Client: Which surface of the target does this binder cover?

Consultant: It covers a helical stretch and the neighbouring strands and loop of an antibiotic biosynthesis monooxygenase from Nitrososphaerota. The target sequence may represent just one domain of that protein.

Client: Here is the target sequence: MVVIMLDAKIKPGMLDDFKNWITESNKVISKFDGFVSRRLLESMDGSHRVLVEFQTHEQLIRMSQSPEHQTVHKQGQELRESGPTPTMYKVIAE

And here is the starting design, an 85-residue minibinder: NKGKKVIVTIPDPEGKRPATITATPYGKGPVYAFVRYQLKKGEPLLMMFEVDLDANESEAEQERKILAEYEKHRARFKAIYRANQ

Consultant: All structures and binding effects here are computed predictions, not laboratory measurements. Each variant is built on the best design so far, the current lead, and compared with it.

Client: What happens on changing the binder's leucine 46 to tyrosine?

Consultant: Predicted affinity stays about the same. From the binder's fourth strand, either side chain rests against the target's His57, Ile61 and Met88, and binder Thr22 gains a hydrogen bond to target Gln65. The patch seems to accept a ring without rewarding it, so Leu46 stays.

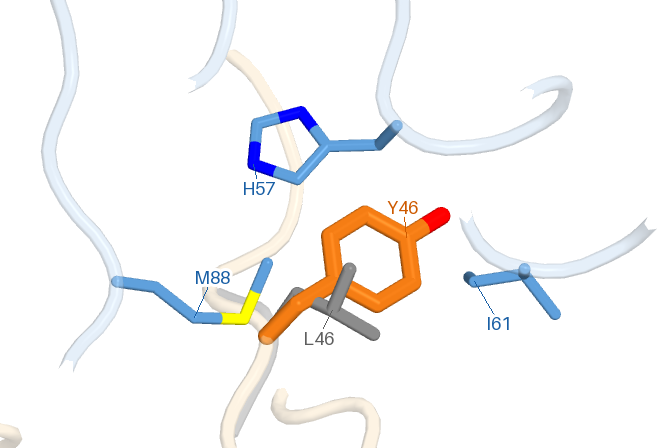
Leucine 46 to tyrosine, with the old side chain in gray, the new one in orange, and target His57, Ile61 and Met88 in blue. Throughout, dashed lines are the polar contacts of just the one model drawn; the discussion ignores those that don't recur across predictions.

Client: And methionine 48 to arginine, on the same strand?

Consultant: Predicted affinity falls sharply. Met48 lies against the target's nonpolar Ile4, Pro86 and Met88, whereas the arginine variant cannot be placed on the target with confidence. Burying a charge among those side chains is probably too costly. Met48 is kept.

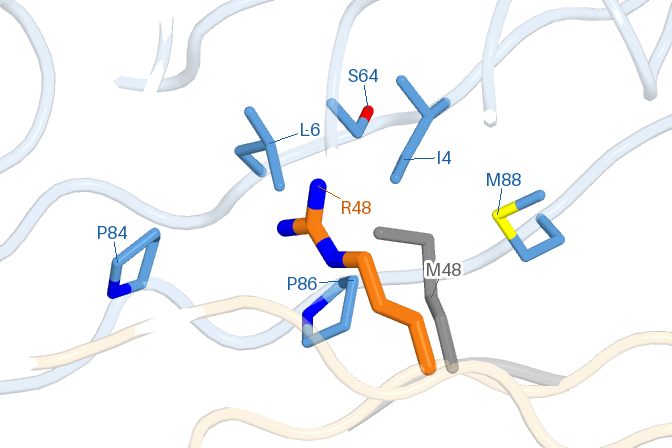
Methionine 48 to arginine, with target residues including Ile4, Pro86 and Met88.

Client: What about threonine 24 to valine together with tyrosine 32 to phenylalanine?

Consultant: This variant is expected to be a stronger binder and becomes the current lead. On the second strand, Val24 settles against target Gln65, which threonine only grazes. On the third, Phe32 keeps tyrosine's contacts with target His69, His73 and Pro86 and adds Leu6 and Pro84. Binder Tyr26 also gains packing against target Gln70. Both substitutions remove a hydroxyl, which may allow closer nonpolar contact, but neither can take the credit alone.

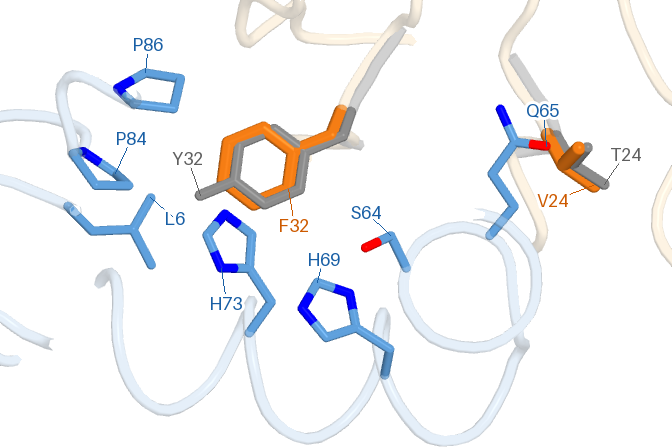
Threonine 24 to valine and tyrosine 32 to phenylalanine, with target Leu6, Gln65, His69, His73, Pro84 and Pro86.

Client: How does phenylalanine 49 to tyrosine fare?

Consultant: Predicted affinity is essentially unchanged. Phe49, on the fourth strand, only brushes target Pro86, and tyrosine makes no lasting contact, so its hydroxyl apparently finds no partner there. Phe49 remains.

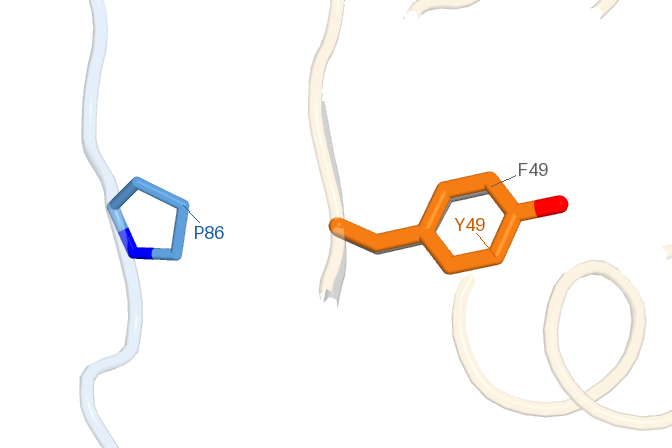
Phenylalanine 49 to tyrosine, shown with target Pro86.

Client: And proline 25 to alanine?

Consultant: The variant is about as likely to bind, by the model, and is not adopted. This second-strand proline hardly reaches target Gln70, and alanine has no consistent contact, so there seems little to lose.

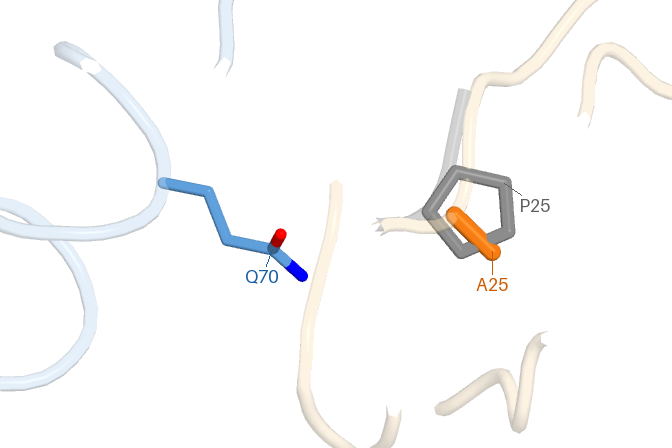
Proline 25 to alanine, shown with target Gln70.

Client: What does threonine 22 to serine do?

Consultant: Predicted affinity holds level. Both residues hydrogen-bond from the second strand to target Gln65, through backbone and side chain. Serine keeps the hydroxyl, and threonine's extra methyl appears dispensable. The current lead stands.

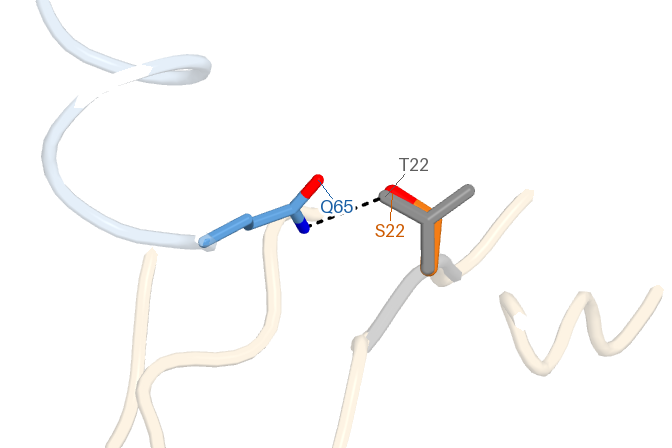
Threonine 22 to serine, beside target Gln65.

Client: How about phenylalanine 34 to asparagine?

Consultant: Predicted affinity decreases. From the third strand, Phe34 spans the target's Ile61, Ser64 and Gln65, while the smaller, polar asparagine reaches only Ile61. Binder Pro30 gains contact with target Lys74, but binder Tyr26, Phe32 and Leu46 lose packing against target Gln65, Leu6 and Met88, respectively. The ring probably helps seat its neighbours as well as covering the helix, and it stays.

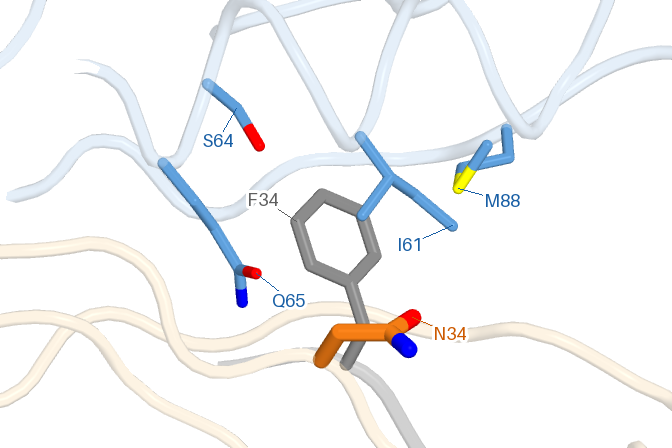
Phenylalanine 34 to asparagine, with target Ile61, Ser64, Gln65 and Met88.

Client: What comes of alanine 23 to glutamate plus phenylalanine 32 to glutamate?

Consultant: The variant is less likely to bind, by the model, and is set aside. Position 23, on the second strand, only skims target Gln65 either way. Glu32 hydrogen-bonds to target Ser64 but gives up the ring's packing against Leu6, His69, His73, Pro84 and Pro86. Binder Tyr26 and Met48 also lose some packing. The missing ring is a plausible cause, though the pair leaves that unproven.

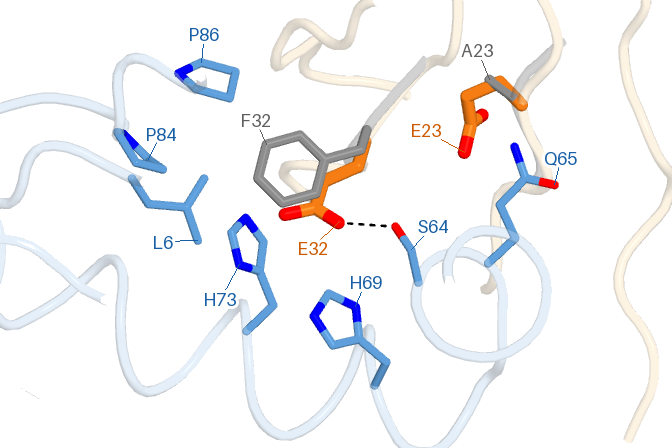
Alanine 23 and phenylalanine 32 each to glutamate, with target Ser64, Gln65, His69, His73 and Pro86.

Client: And glutamate 50 to glutamine?

Consultant: Predicted affinity rises, and Gln50 joins the current lead. This fourth-strand residue keeps its hydrogen bond to target His73 and adds one to the backbone of target Gly83. An amide can donate a hydrogen bond to a backbone carbonyl, which a charged carboxylate cannot, and that may explain the gain.

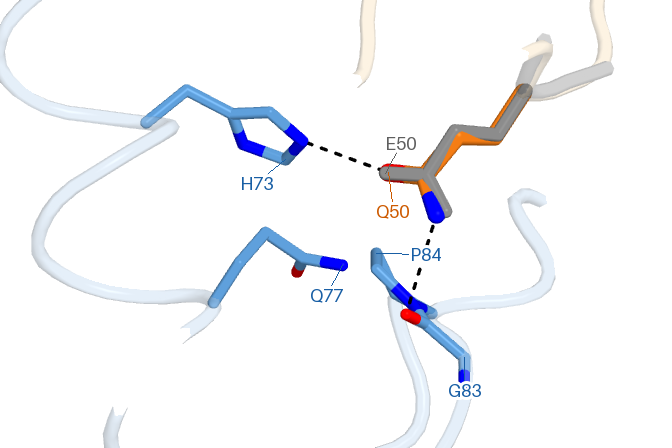
Glutamate 50 to glutamine, with target His73, Gln77, Gly83 and Pro84.

Client: What about valine 24 to isoleucine?

Consultant: Predicted affinity hardly moves, so Val24 stays. Both branched side chains lean on target Gln65. Elsewhere, hydrogen bonds are reshuffled: the binder's backbone bonds to target Gln70 and Lys74 pass to other binder residues, and binder Thr22 loses a bond to Gln65, with no evident net benefit.

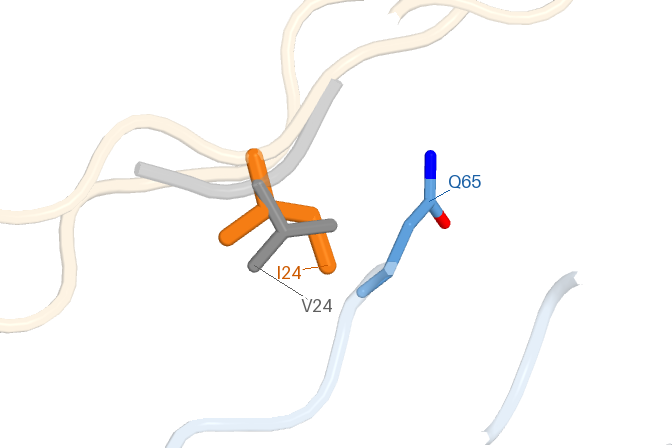
Valine 24 to isoleucine, beside target Gln65.

Client: What happens with phenylalanine 32 to tyrosine and glutamine 50 to glutamate?

Consultant: This variant, which restores both starting residues, is expected to be a weaker binder. Tyr32 still meets target His69 and His73 but loses Pro84 and Pro86. Glu50 keeps the bond to target His73 but loses the one to Gly83. Both changes thus remove contacts with the same target loop, though their shares of the decline are unclear. Phe32 and Gln50 remain.

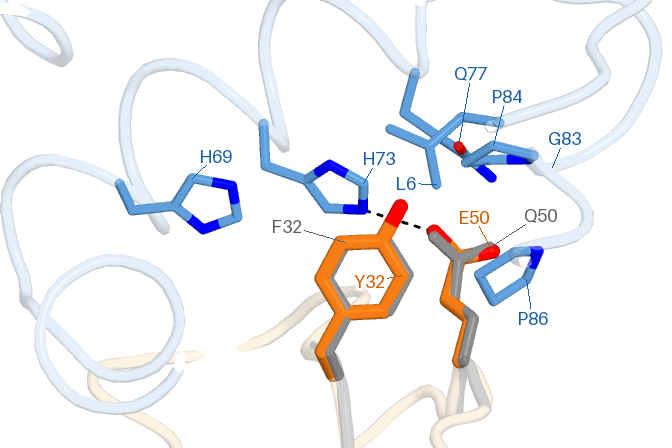
Phenylalanine 32 to tyrosine and glutamine 50 to glutamate, with target His69, His73, Gly83, Pro84 and Pro86.

Client: How does proline 25 to valine fare?

Consultant: Predicted affinity increases, and Val25 enters the current lead. The contacts do not explain this, since both residues merely graze target Gln70. Valine generally suits a strand better than proline or alanine does, so it may steady the binder's own structure. That would fit alanine's lack of effect, but it is only an inference.

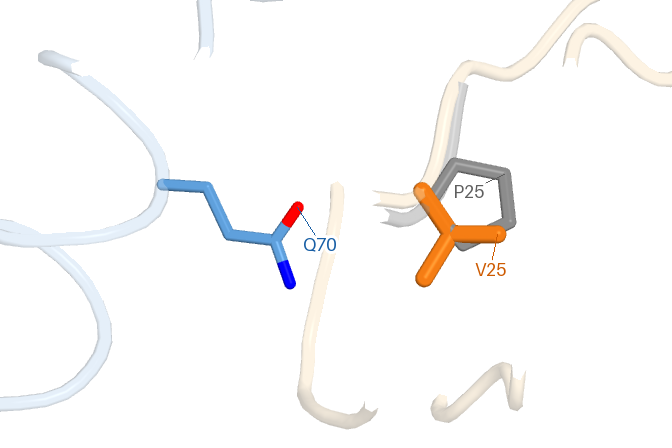
Proline 25 to valine, shown with target Gln70.

Client: And valine 24 to tyrosine?

Consultant: Predicted affinity falls, and Val24 is retained. Both residues sit against target Gln65, so the contacts offer no clear reason. Given that isoleucine is tolerated, this strand position may prefer a compact, branched side chain to a large ring.

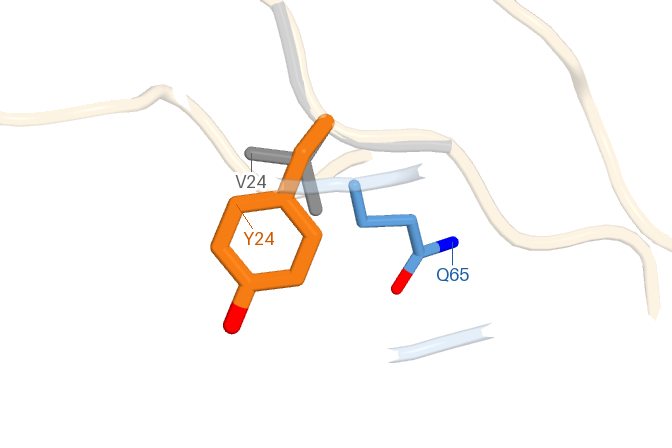
Valine 24 to tyrosine, beside target Gln65.

Client: What about tyrosine 26 to leucine with arginine 76 to leucine?

Consultant: The variant is less likely to bind, by the model. Tyr26, in a binder loop, hydrogen-bonds to the backbone of target Gln65 and lies across Ser66, Pro67 and Gln70. Leucine keeps only the Pro67 contact and a backbone bond to Gln70. In the binder's helix, Arg76 just brushes target Thr85 and Pro86, and its replacement makes no stable contact. Losing tyrosine's ring and hydroxyl could explain the decline, but an effect from position 76 cannot be excluded. Neither substitution is kept.

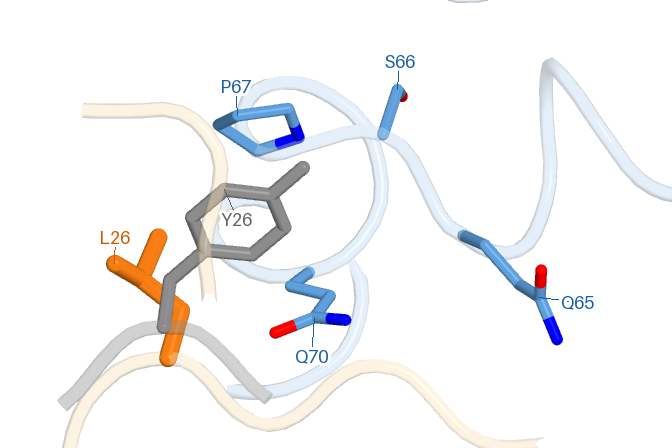
Tyrosine 26 to leucine, with target Gln65, Ser66, Pro67 and Gln70.

Client: What does threonine 22 to serine do in the current lead?

Consultant: Predicted affinity is again about the same. In this background, either residue makes only glancing contact with target Gln65, which suggests the earlier hydrogen bonds are not essential. Thr22 stays.

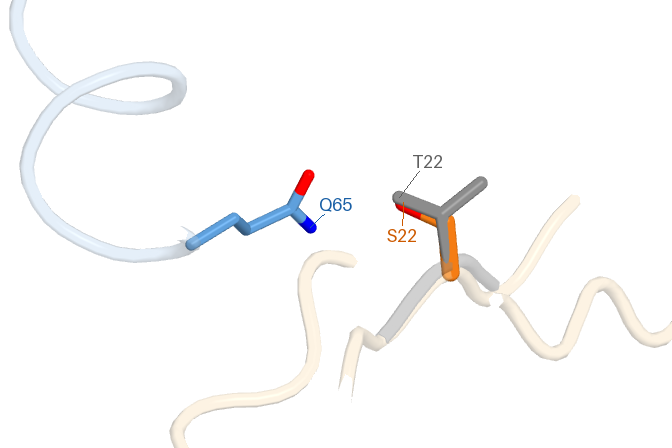
Threonine 22 to serine, shown with target Gln65.

Client: And phenylalanine 32 to leucine combined with leucine 46 to phenylalanine?

Consultant: Predicted affinity decreases, so both are dropped. Leu32 retains only target His69 from the ring's broad set of partners, while Phe46 meets the same target residues as Leu46. Binder Thr22 gains a backbone bond to target Gln65, but binder Lys28, Pro30 and Gln50 lose their links to target Lys74, Gln77 and Gly83, respectively. Leucine may fill the space at position 32 poorly, although the added bulk at 46 could also contribute.

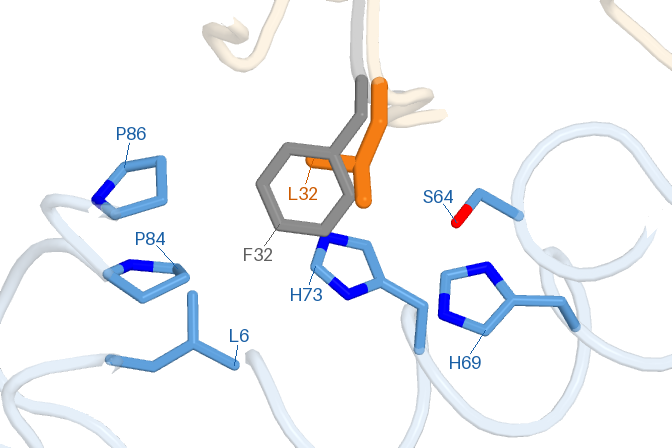
Phenylalanine 32 to leucine, with target Leu6, His69, His73, Pro84 and Pro86.

Client: How about leucine 46 to valine?

Consultant: This is expected to be a weaker binder. Valine still touches target Met88 but loses His57 and Ile61. It is nonpolar like leucine, but probably too short to bridge the target's strand and helix. Leu46 stays.

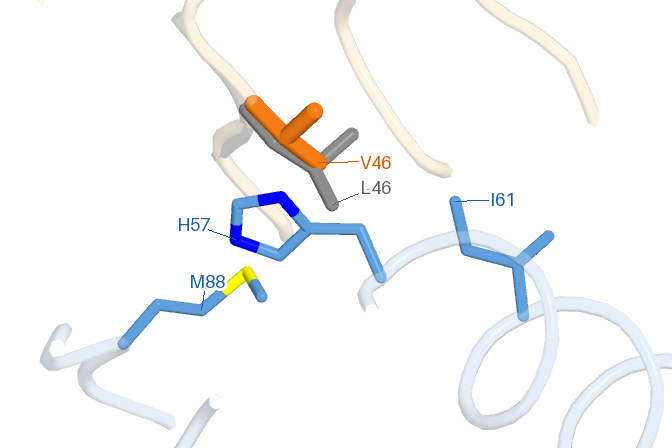
Leucine 46 to valine, with target His57, Ile61 and Met88.

Client: What comes of proline 30 to tyrosine with glutamine 50 to lysine?

Consultant: Predicted affinity falls steeply, and the current lead stands. Pro30, on the third strand, rests on target His73 and Gln77, which tyrosine scarcely reaches. Lys50 loses glutamine's hydrogen bonds to target His73, Gln77 and Gly83, and only skims Gly83 and Pro84. Binder Tyr26 and Lys28 also lose backbone bonds to the target helix, and binder Val31 comes off target Gln70. Bulk, charge or both may disrupt this side of the interface.

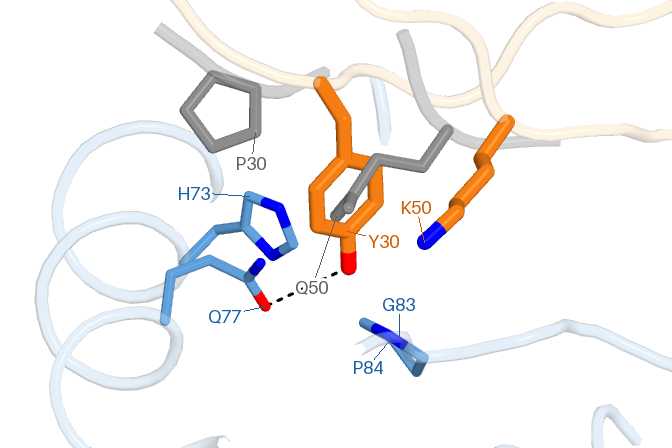
Proline 30 to tyrosine and glutamine 50 to lysine, with target His73, Gln77, Gly83 and Pro84.

Client: And leucine 46 to arginine?

Consultant: The variant is far less likely to bind, by the model. Arginine loses target His57 and Ile61 and only grazes Met88. The binder shifts position, and its Phe34 loses contact with target Gln65. Since tyrosine is tolerated here, charge on a largely nonpolar patch seems a likelier cause than size alone. Leu46 is kept.

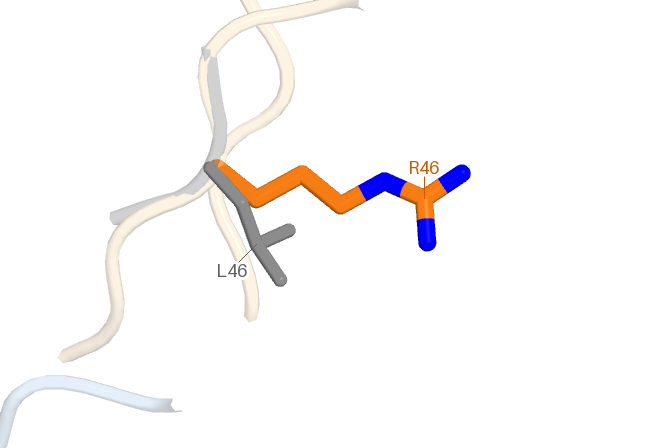
Leucine 46 to arginine, with the old binder superimposed on the new pose and no target residue near enough to draw.

Client: Which design comes out best overall?

Consultant: The one carrying threonine 24 to valine, proline 25 to valine, tyrosine 32 to phenylalanine and glutamate 50 to glutamine. It is expected to be a much stronger binder than the starting design, and its interface is predicted with confidence.

Its sequence is: NKGKKVIVTIPDPEGKRPATITAVVYGKGPVFAFVRYQLKKGEPLLMMFQVDLDANESEAEQERKILAEYEKHRARFKAIYRANQ

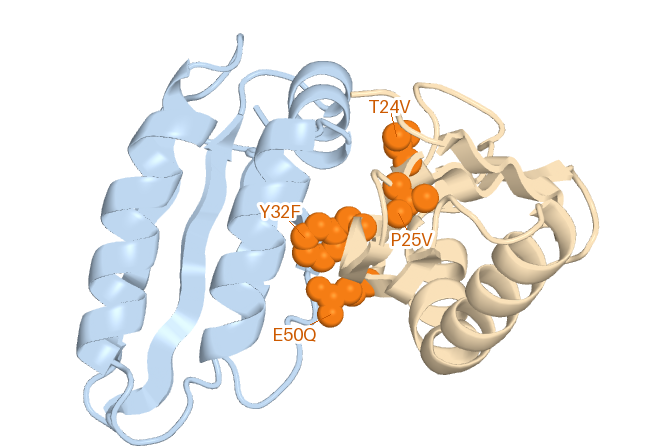
The final complex, with the target in pale blue, the binder in pale orange, and side chains that differ from the start as orange spheres.

Client: So what does this target want from a binder?

Consultant: The predictions favor a nonpolar face on the binder's strands. That means phenylalanine at 32, between the target's His69 and His73 and its loop prolines, and another at 34 against the target's Ile61, Ser64 and Gln65. Around target Met88, they favor methionine at 48 and an uncharged residue with at least leucine's reach at 46.

Around that face, the favored design has Gln50 hydrogen-bonding to the target's His73, Gln77 and Gly83 backbone, with binder Tyr26 and Pro30 lying along the helical stretch. Binder Arg36 also forms a salt bridge with target Glu58, though no variant tests its value. On the second strand, valine or isoleucine suits position 24 and valine suits 25, while the conservative changes at 22 and 49 make little difference.

Above all, the predictions argue against arginine at 46 or 48, and against pairing tyrosine at 30 with lysine at 50. They also disfavor a short side chain at 46, a small polar one at 34 and a large ring at 24. Variants that give up Tyr26 or Phe32 fare worse too, although each carries a second substitution.